User: Here are two sequences, a target and a small designed binder of 94 residues.
Target, AP complex subunit sigma from Opisthokonta: MIKEILIFNNHGKPRLSKFYQPYSEDTQQEIIRETFHLVSKRDENVCNFLEGGLLIGGFDNKLIYRHYTTLYFVFCVDSSESELGILDLIQVFVETLDKCFENVCELDLIFHVDKVHSILAEIVMGGMVLETNMNEIVTQIDAQNKLEKSEV
Starting binder: MEEFYDELDRILEIRDELDEEELREELSRFLEMLREEIREAFRDRPREGRKWEEYFENFPQLDVDDQIDFLEEVLMRIERLEEERRERRRRRHQ

Predicted starting complex, target first:
């Protein structure tokens, strides 16, 4: 199960936070701070996952992340999720964002965070992976975009 | 490109001497200098170019740190596009 998905800039400012657990706002902020502290200390050439790093959310939780020039994409998951599977999912998510935003950048997350959440919802629902095939994800996103234009 | 990095560096070196309104004016002036460079850099990528133009209209609404990040990010993107074009030209001549 995916517990939360976090996107940070290089300074630790959150650009997206999605929690699949019912945490208070104070707990969410503590998780956000602790997560960036843990992932930002790591050498970029070292392992892209951490076990037992968070004090909140249980002892079997893992942080799986990728760092792209200006953004950290971080998934906190339980032991039921494959580390390599989640690394591949992060890559699919970023490639999908790249396609939707014509080379995704931090500003896309600042100005269009609602669309980023909509894209994420095609991939992950309630902490469960819905789809991992990028062509199918893009098809669902395109269908949703056409429906929204028709309603306008 | 080097001249735009030098100008941004100049603004950032004097930022402690400026109040927030003065700094925003310098950053906005720098953005206006970039508009033609942006049109040229994205001439073969019109969708991406329009994305950046839309974000420029919202630039004044950003806080100052996000304005600086914005300017740095667009300069890095332009530089990467120019490098890609140089690499394509080298391959065609080989």
């Amino acid at each position: 199960m995916i517990k939360e998905i976090l996107i940070f800039n290089n300074h630790g400012k959150p650009r997206l936070s999605k929690f699949y657990q019912p945490y208070s706002e104070d707990t969410q902020q503590e998780i956000i701070r602790e997560t960036f502290h843990l992932v930002s200390k790591r050498d970029e050439n070292v392992c892209n996952f951490l076990e037992g790093g968070l004090l909140i959310g249980g002892f079997d939780n893992k942080l799986i992340y990728r760092h792209y020039t200006t953004l950290y994409f971080v998934f906190c998951v339980d032991s039921s999720e494959s580390e390599l599977g989640i690394l591949d999912l992060i890559q699919v998510f970023v490639e999908t964002l790249d396609k939707c935003f014509e080379n995704v950048c931090e500003l896309d997350l600042i100005f269009h965070v609602d669309k980023v959440h909509s894209i994420l919802a095609e991939i992950v629902m309630g902490g469960m992976v819905l789809e991992t095939n990028m062509n199918e994800i893009v098809t669902q996103i395109d269908a949703q975009n056409k429906l929204e234009k028709s309603e306008v | 490109m080097e001249e735009f990095y030098d100008e941004l560096d100049r603004i950032l070196e004097i930022r402690d001497e400026l109040d927030e309104e003065e700094l925003r004016e310098e950053l906005s002036r720098f953005l206006e200098m970039l508009r033609e460079e942006i049109r040229e850099a994205f001439r073969d990528r019109p969708r991406e170019g329009r994305k950046w133009e839309e974000y420029f209209e919202n630039f004044p609404q950003l806080d100052v740190d996000d304005q600086i990040d914005f300017l740095e990010e667009v300069l890095m993107r332009i530089e990467r596009l120019e490098e890609e074009r140089r690499e394509r030209r080298r391959r065609r001549h080989q």
Where does the binder sit on the target?

Advisor: It sits on one continuous patch of the target, the small subunit of a clathrin-type adaptor complex. Every pose and outcome discussed here is a structure model's prediction, and no experiment has tested any of them. In the modelled complex, the binder's helices 3 and 4 do the work. The target offers three kinds of surface: a greasy one (C105, L107, I110, F111), an acidic one (E102, E106, D108) and a basic one (K13, R15). On binder helix 3, R47 pairs with target E102, K51 with D108, W52 covers C105 and L107, and Y55 spans L107, D108, F111 and H112. N58 and L62 rest on F111. D63 and D66 face K13, and D66 also reaches R15. On helix 4, F70 covers L107, E73 meets C105 and E106, and R77 lies against N103.

User: Take D66S+E73H+R77V, all on binder helix 4. True or false: this variant costs the binder some of its binding to the target.

Advisor: True; much of the binding is predicted to be lost, and the parent sequence stays as it is. In the parent sequence, D66 forms salt bridges with target K13 and R15, E73 bonds to the backbone of E106, and R77 lies against N103. The model can't place the variant reliably, so there are no new contacts to compare. One likely factor is that serine has no charge to offer K13 and R15, but the three substitutions aren't separated.

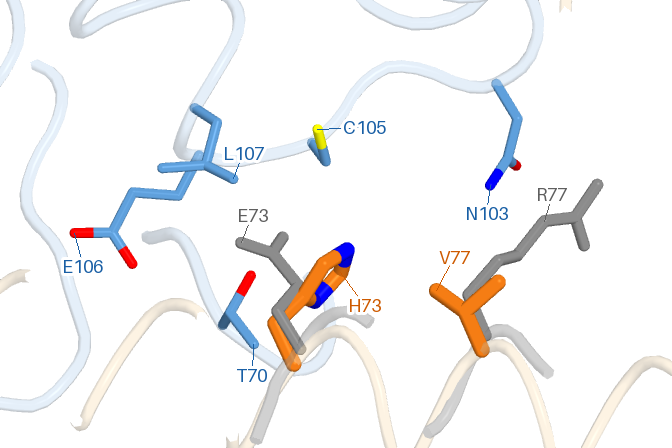
E73H and R77V, with the variant laid onto the earlier design's pose, near target T70, N103, C105, E106 and L107; old side chains are gray, new ones orange and target residues blue. Each close-up shows one of several predicted models, with close polar atoms joined by dashes; the text goes by what most predictions agree on, which may be fewer bonds.

User: Next is N58W+R77Y, one substitution on helix 3 and one on helix 4. Is this variant a gain or a loss for binding, in your view?

Advisor: Seemingly a loss, by the prediction, so the parent sequence is kept. W58 still rests on target F111, as N58 does. Y77 no longer holds on to N103, and R47 loses its packing against E102. There are gains too: E48 touches N103, and D69 bonds to N9 and pairs with R15. The contacts point both ways and don't clearly explain the result.

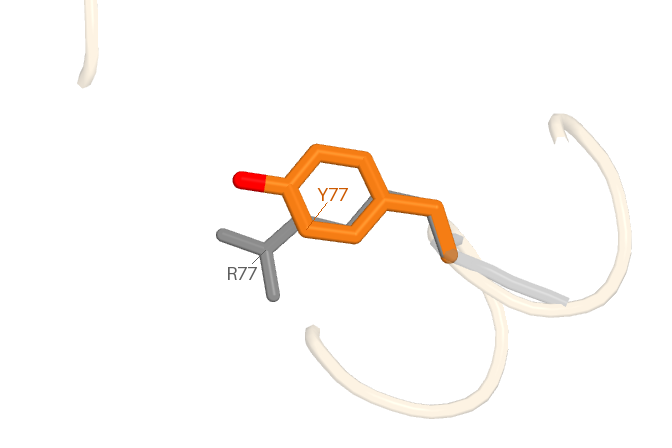
R77Y, with the old binder laid onto the new pose; no target residue is close enough to be drawn.

User: Consider P60G+R77Q. Residue 60 is near the end of helix 3 and doesn't touch the target. Does this raise, lower or preserve binding?

Advisor: Raises it, according to the model, and both substitutions are carried forward. G60 makes no contact, just like P60. Q77 only grazes target N103, where R77 lies against it. Elsewhere, D69 now bonds to N9 and pairs with R15, and F70 reaches F111 as well as L107, while E73 loses its bond to the backbone of E106. The wider reach of F70 may help, since aromatic rings suit a greasy surface. Which substitution brings the gain is unknown.

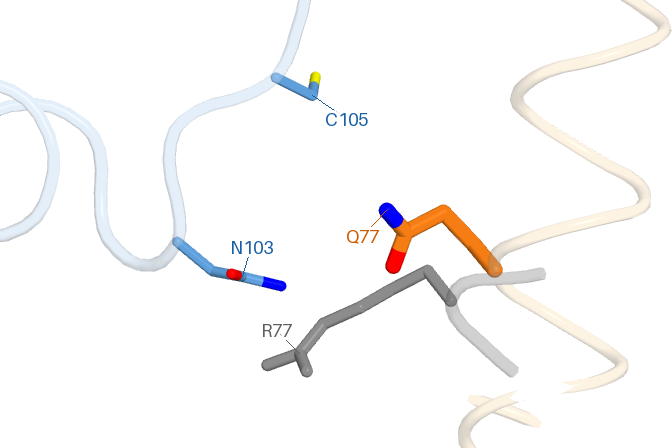
R77Q, shown with target N103 and C105.

User: Now K51N+Y55W, both in the middle of helix 3. Is this variant an improvement over the parent sequence?

Advisor: No, it's a large step backward in the prediction, and the parent sequence stands. K51 forms a salt bridge with target D108 and bonds to the backbone of F101 and N103. Y55 lies across L107, D108, F111 and H112, with a hydrogen bond to D108. The model finds no dependable pose for the variant. Asparagine is shorter than lysine and uncharged, so it probably can't replace the pairing with D108; how much Y55W adds to the loss can't be told.

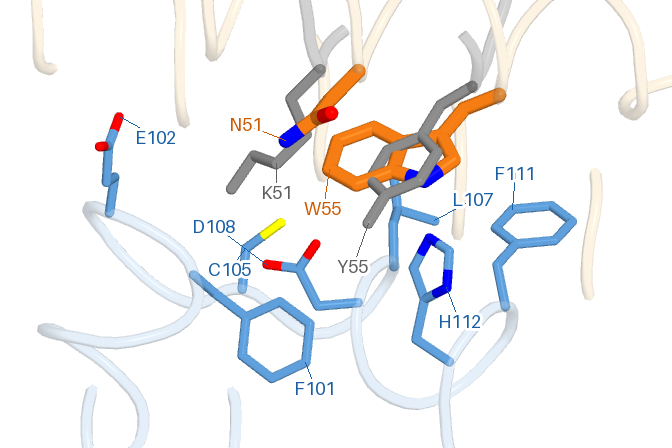
K51N and Y55W, shown with target F101, E102, C105, L107, D108, F111 and H112.

User: What about K51R+N58R+D65E? Residue 65 is on helix 4 and has no contact with the target. If this variant were built, would it beat the parent sequence?

Advisor: Most likely, yes, as far as the model can say, and all three substitutions are carried forward. R51 keeps the salt bridge with target D108, packs against it too, and bonds to the backbone of F101, E102 and N103, one more residue than K51 reaches. R58 rests on F111, as N58 does, and E65 stays clear of the target. M76 loses a contact with T70. Arginine can form more hydrogen bonds than lysine, which may favor it at 51, though the three substitutions come together.

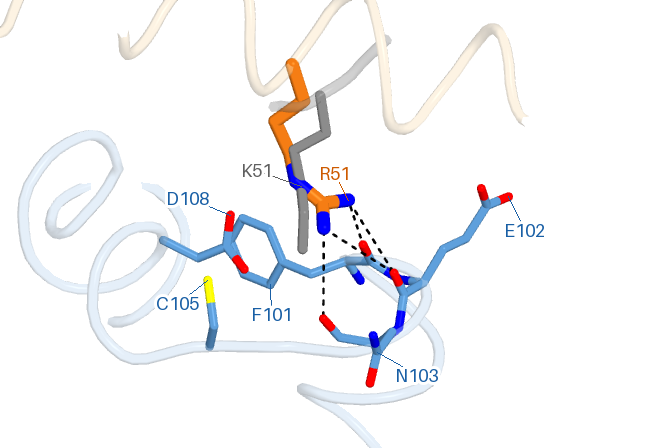
K51R, shown with target F101, E102, N103, C105 and D108.

User: Then Y55H+R58V+D66E. Does this variant bind better or worse than the parent sequence?

Advisor: Far worse, by the prediction, so nothing changes in the parent sequence. Y55 covers target L107, D108, F111 and H112, R58 rests on F111, and D66 pairs with K13 and R15. With all three replaced, the model can't settle on a pose. Histidine is smaller than tyrosine and may cover less of this surface. D66E keeps the negative charge, yet that doesn't rescue the variant.

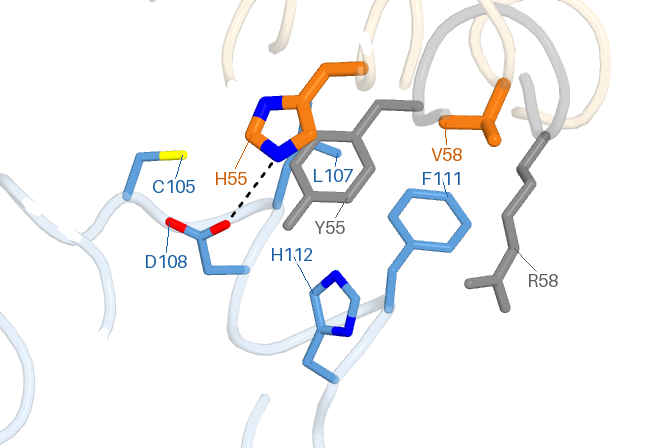
Y55H and R58V, shown with target C105, L107, D108, F111 and H112.

User: R51K+D69Y puts lysine back at 51 and changes an acid on helix 4. True or false: binding is lost.

Advisor: True; the model expects weaker binding, and the parent sequence keeps R51 and D69. K51 holds the salt bridge with target D108 but drops its bonds to the backbone of F101, E102 and N103. D69 bonds to N9 and H11 and pairs with R15, whereas Y69 only rests on H11. Y55 gains a bond to H112. The lost polar contacts plausibly outweigh that gain, but the two substitutions can't be told apart.

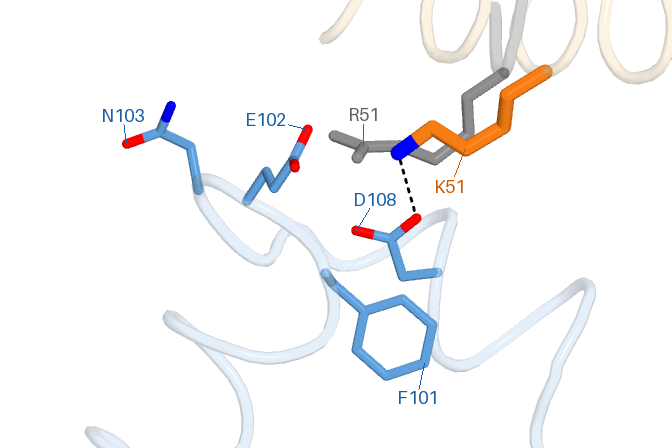
R51K, shown with target F101, E102, N103 and D108.

User: R58W+L62F changes two residues that both rest on target F111, one on helix 3 and one in the loop after it. A gain or a loss?

Advisor: Seemingly a loss, and a large one in the prediction; the parent sequence is unchanged. R58 and L62 both lie against F111, and with aromatic rings in both places the model has no trustworthy pose to offer. Leucine's particular shape may matter at 62, though R58W could be just as much to blame.

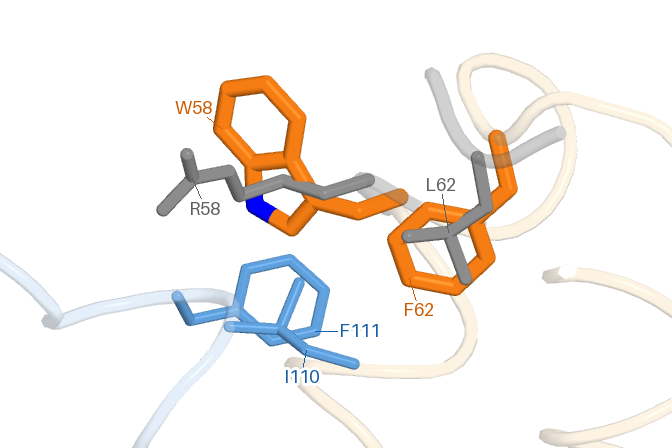
R58W and L62F, shown with target I110 and F111.

User: Consider R47H+R51D+Y55W, three substitutions along helix 3. Does binding go up, go down or hold?

Advisor: It goes down, and by a lot, in the model's estimate, so the parent sequence remains. Here the pose can be read. H47 loses the salt bridge with target E102, and D51 loses every contact that R51 makes with F101, E102, N103 and D108. W55 keeps L107 and F111 but lets go of D108 and H112. E72 gains a bond to H11, while E48 and E73 end up near the like-charged E102 and E106. An acid at 51 probably repels the target's acidic residues.

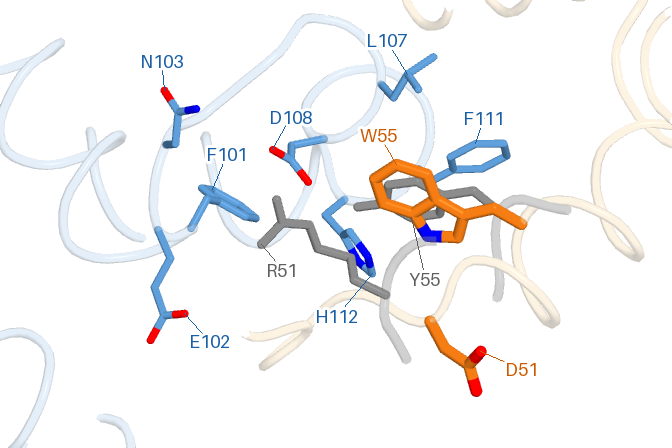
R51D and Y55W, shown with target F101, E102, N103, L107, D108, F111 and H112.

User: Is R58E+F70R+R80I an improvement over the parent sequence? Residues 70 and 80 are on helix 4.

Advisor: No, the prediction puts it far behind, and the parent sequence stands. F70 covers target L107 and F111, R58 rests on F111, and R80 only brushes N103. The variant gets no reliable pose. A charged arginine is likely a poor substitute for phenylalanine on a greasy surface, but R58E and R80I change at the same time.

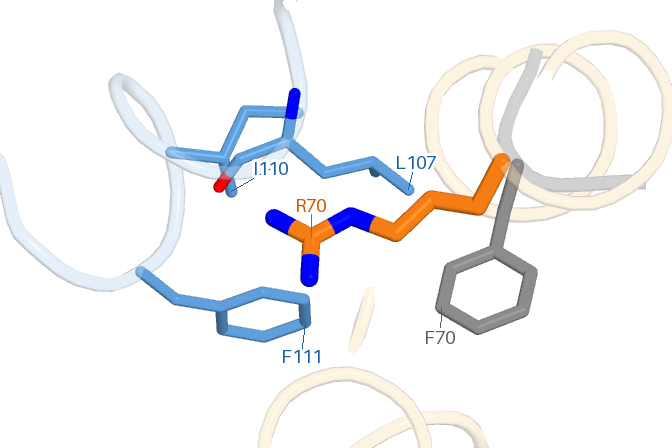
F70R, with the variant laid onto the earlier design's pose, near target L107, I110 and F111.

User: If L62I+D66Q+E73Y were built, would it beat the parent sequence?

Advisor: Probably not; it's predicted to fall far short, and the parent sequence is kept. I62 still rests on target F111 and adds I110. Q66 shifts to I110 and gives up the salt bridges with K13 and R15, although D69 now pairs with K13. Y73 keeps L107 but loses C105. R47 loses packing against E102, and R51 and Y55 lose theirs against D108. Glutamine's lack of charge may be part of the cost.

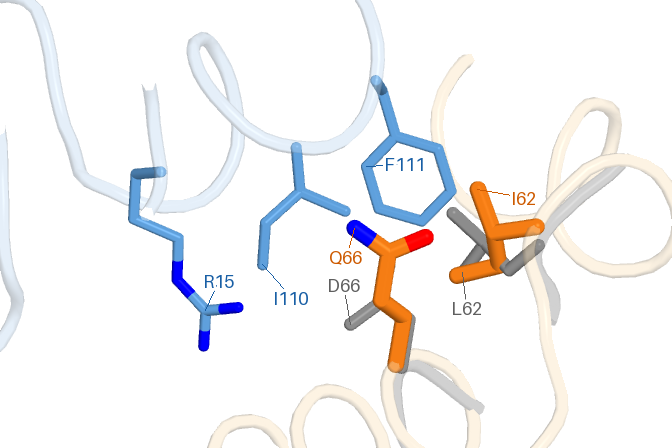
L62I and D66Q, with the old binder laid onto the new pose, near target R15, I110 and F111.

User: And R51K+D63Y+E73Q, with residue 63 in the loop before helix 4: better or worse than the parent sequence?

Advisor: Far worse, the model predicts, so the parent sequence holds. K51 keeps target D108 and the backbone of F101 and N103, losing only the bond to E102. Y63 makes no lasting contact, so D63's salt bridge with K13 is gone. Q73 bonds to E106 and stays on L107 but leaves C105, and M76 touches T70. Losing the charge pair with K13 is a plausible part of the drop.

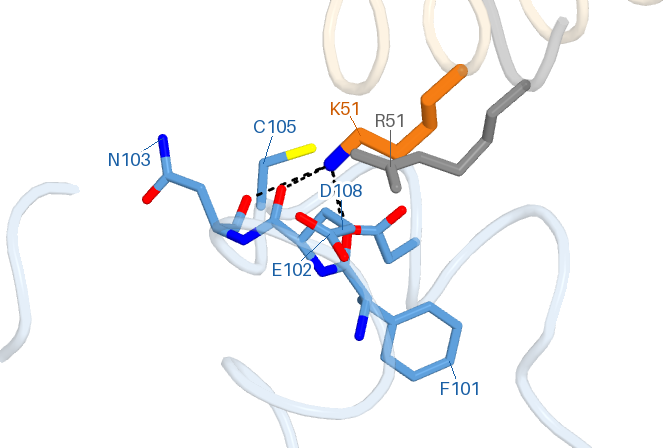
R51K, shown with target F101, E102, N103, C105 and D108.

User: True or false: E48P+R58L+F70L costs the binder some of its binding.

Advisor: True; a large loss is predicted, and the parent sequence doesn't change. Many contacts survive: L58 still rests on target F111, and P48 packs against E102, which E48 only skims. L70 keeps L107 but loses F111. R51 gains packing on F101, and E73 bonds to the backbone of E106 while sitting near its like charge. Proline fits poorly inside a helix, so E48P may disturb helix 3, but the variant doesn't isolate it.

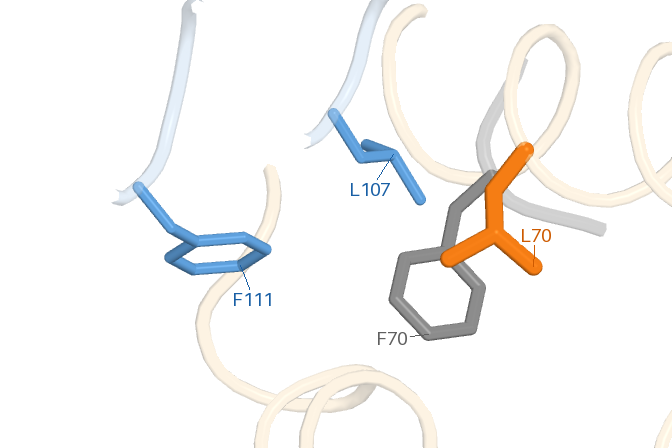
F70L, shown with target L107 and F111.

User: D69N is a single substitution on helix 4. Is it a gain or a loss?

Advisor: Seemingly neither; the model calls it a wash, and the parent sequence keeps D69. D69 bonds to target N9 and H11 and pairs with R15, but it also sits near the like-charged E106. N69 only skims these four residues. Removing the charge gives up an attraction and a repulsion together, which may be why the two balance.

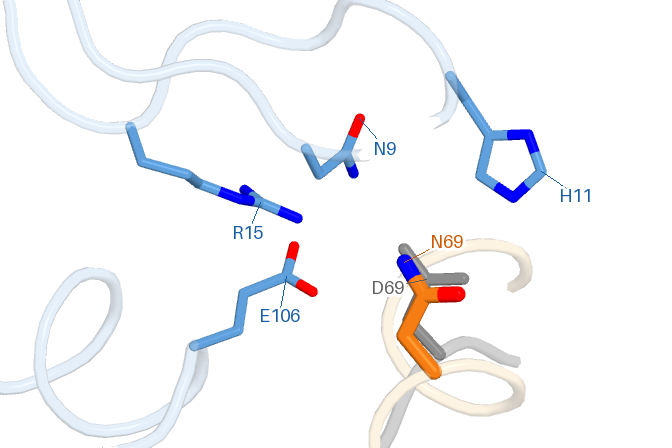
D69N, shown with target N9, H11, R15 and E106.

User: Consider L62M, also on its own. Does it raise, lower or preserve binding?

Advisor: Lowers it, and by a large margin in the prediction, so L62 stays. With nothing else changed, the effect belongs to this substitution. The contacts hardly account for it: M62 still rests on target F111, M76 gains T70, and E73 moves near the like-charged E106. The model seems sensitive to side-chain shape here, beyond simple greasiness.

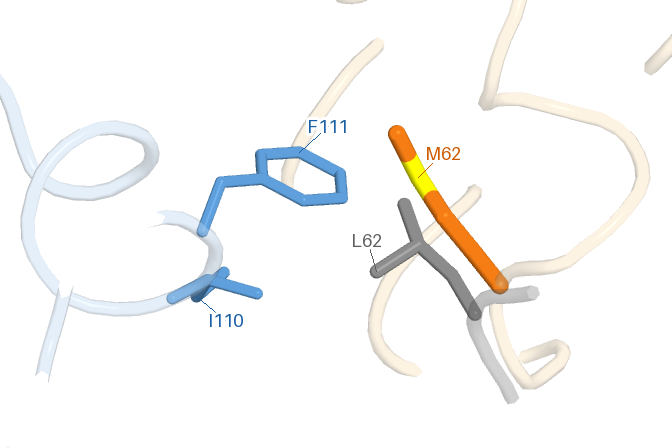
L62M, shown with target I110 and F111.

User: Is Y55H+D69K an improvement over the parent sequence?

Advisor: No, it's a big step backward by the model's reckoning, and the parent sequence remains. Y55 gives up its broad contact with target L107, D108, F111 and H112, and D69 its bonds to N9 and H11 and its pairing with R15. The model reaches no firm pose. The smaller histidine may again cover too little, though D69K's share is unknown.

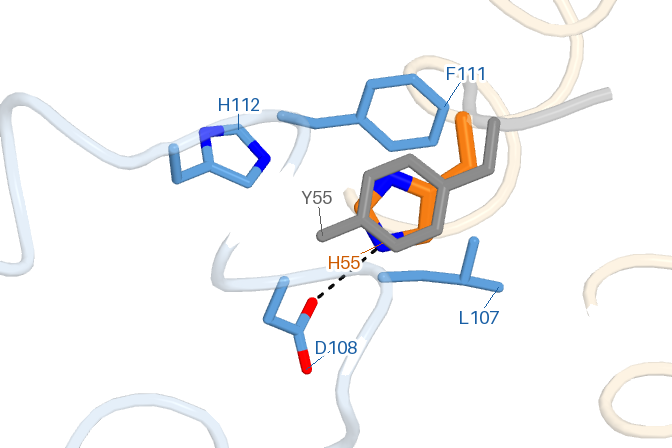
Y55H, shown with target L107, D108, F111 and H112.

User: L12R is on helix 1, away from the target. If it were built, would it beat the parent sequence?

Advisor: Most likely, yes, on the model's evidence, and L12R is carried forward. Neither L12 nor R12 touches the target. R80 now packs against N103, while D69 loses its bond to N9 and its salt bridge with R15. These shifts don't explain the gain, which comes from a single substitution outside the interface.

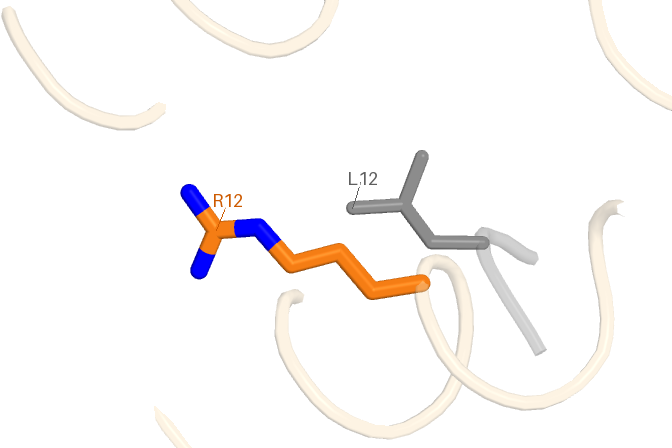
L12R on helix 1; no target residue is close enough to be drawn.

User: Try R51K+D69Y again, now with R12 in place. Better or worse than the parent sequence?

Advisor: Worse, the model predicts, so R51 and D69 stay. K51 keeps the salt bridge with target D108 and its bond to the backbone of F101, but loses E102 and N103. Y69 rests on H11 instead of bonding to it. Y55 gains a bond to H112 and M76 a contact with T70, while W52 loses C105 and E54 its bond to H112. Arginine's richer hydrogen bonding may again be what is missed.

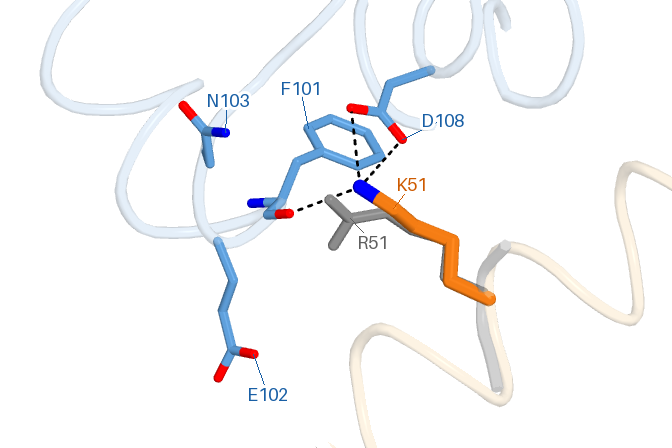
R51K, shown with target F101, E102, N103 and D108.

User: Which sequence comes out on top?

Advisor: The parent sequence as it now stands, which differs from the start by L12R, K51R, N58R, P60G, D65E and R77Q. It is predicted to bind far better than the starting binder, with a confidently modelled interface.
Final binder: MEEFYDELDRIREIRDELDEEELREELSRFLEMLREEIREAFRDRPREGRRWEEYFERFGQLDVEDQIDFLEEVLMQIERLEEERRERRRRRHQ

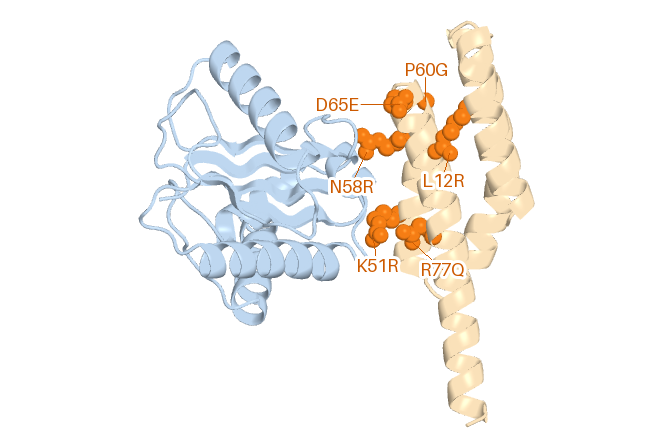
The whole final complex, with the target in pale blue, the binder in pale orange and the side chains that differ from the start as orange spheres.

User: So what does this target want from a binder?

Advisor: The predictions favor matching each part of the patch with its own chemistry.

Against the acidic stretch, they favor long, positive side chains. R51 serves D108 and the backbone of F101, E102 and N103; asparagine and aspartate there appear only in variants that fall far behind, and lysine only in losing ones once arginine is in place. R47 pairs with E102.

Against L107 and F111, they favor a close-fitting greasy and aromatic surface: W52, Y55, L62 and F70. L62 is the clearest case, since methionine alone is costly. Tryptophan or histidine at 55, and arginine or leucine at 70, also do badly, but always alongside other changes. At 58, arginine is in the best design; tryptophan, valine, glutamate and leucine appear only in losing combinations.

Near K13 and R15, they favor acids at 63 and 66, again judged from combined changes. Position 69 is more forgiving, as asparagine alone breaks even. E73 is best left alone, since histidine, tyrosine and glutamine all come with large losses. Glutamine is acceptable at 77.

What to avoid, then, is acid facing E102 and D108, lost charge facing K13, and reshaping the side chain at 62. L12R is a reminder that a residue far from the target can matter for reasons the contacts don't show.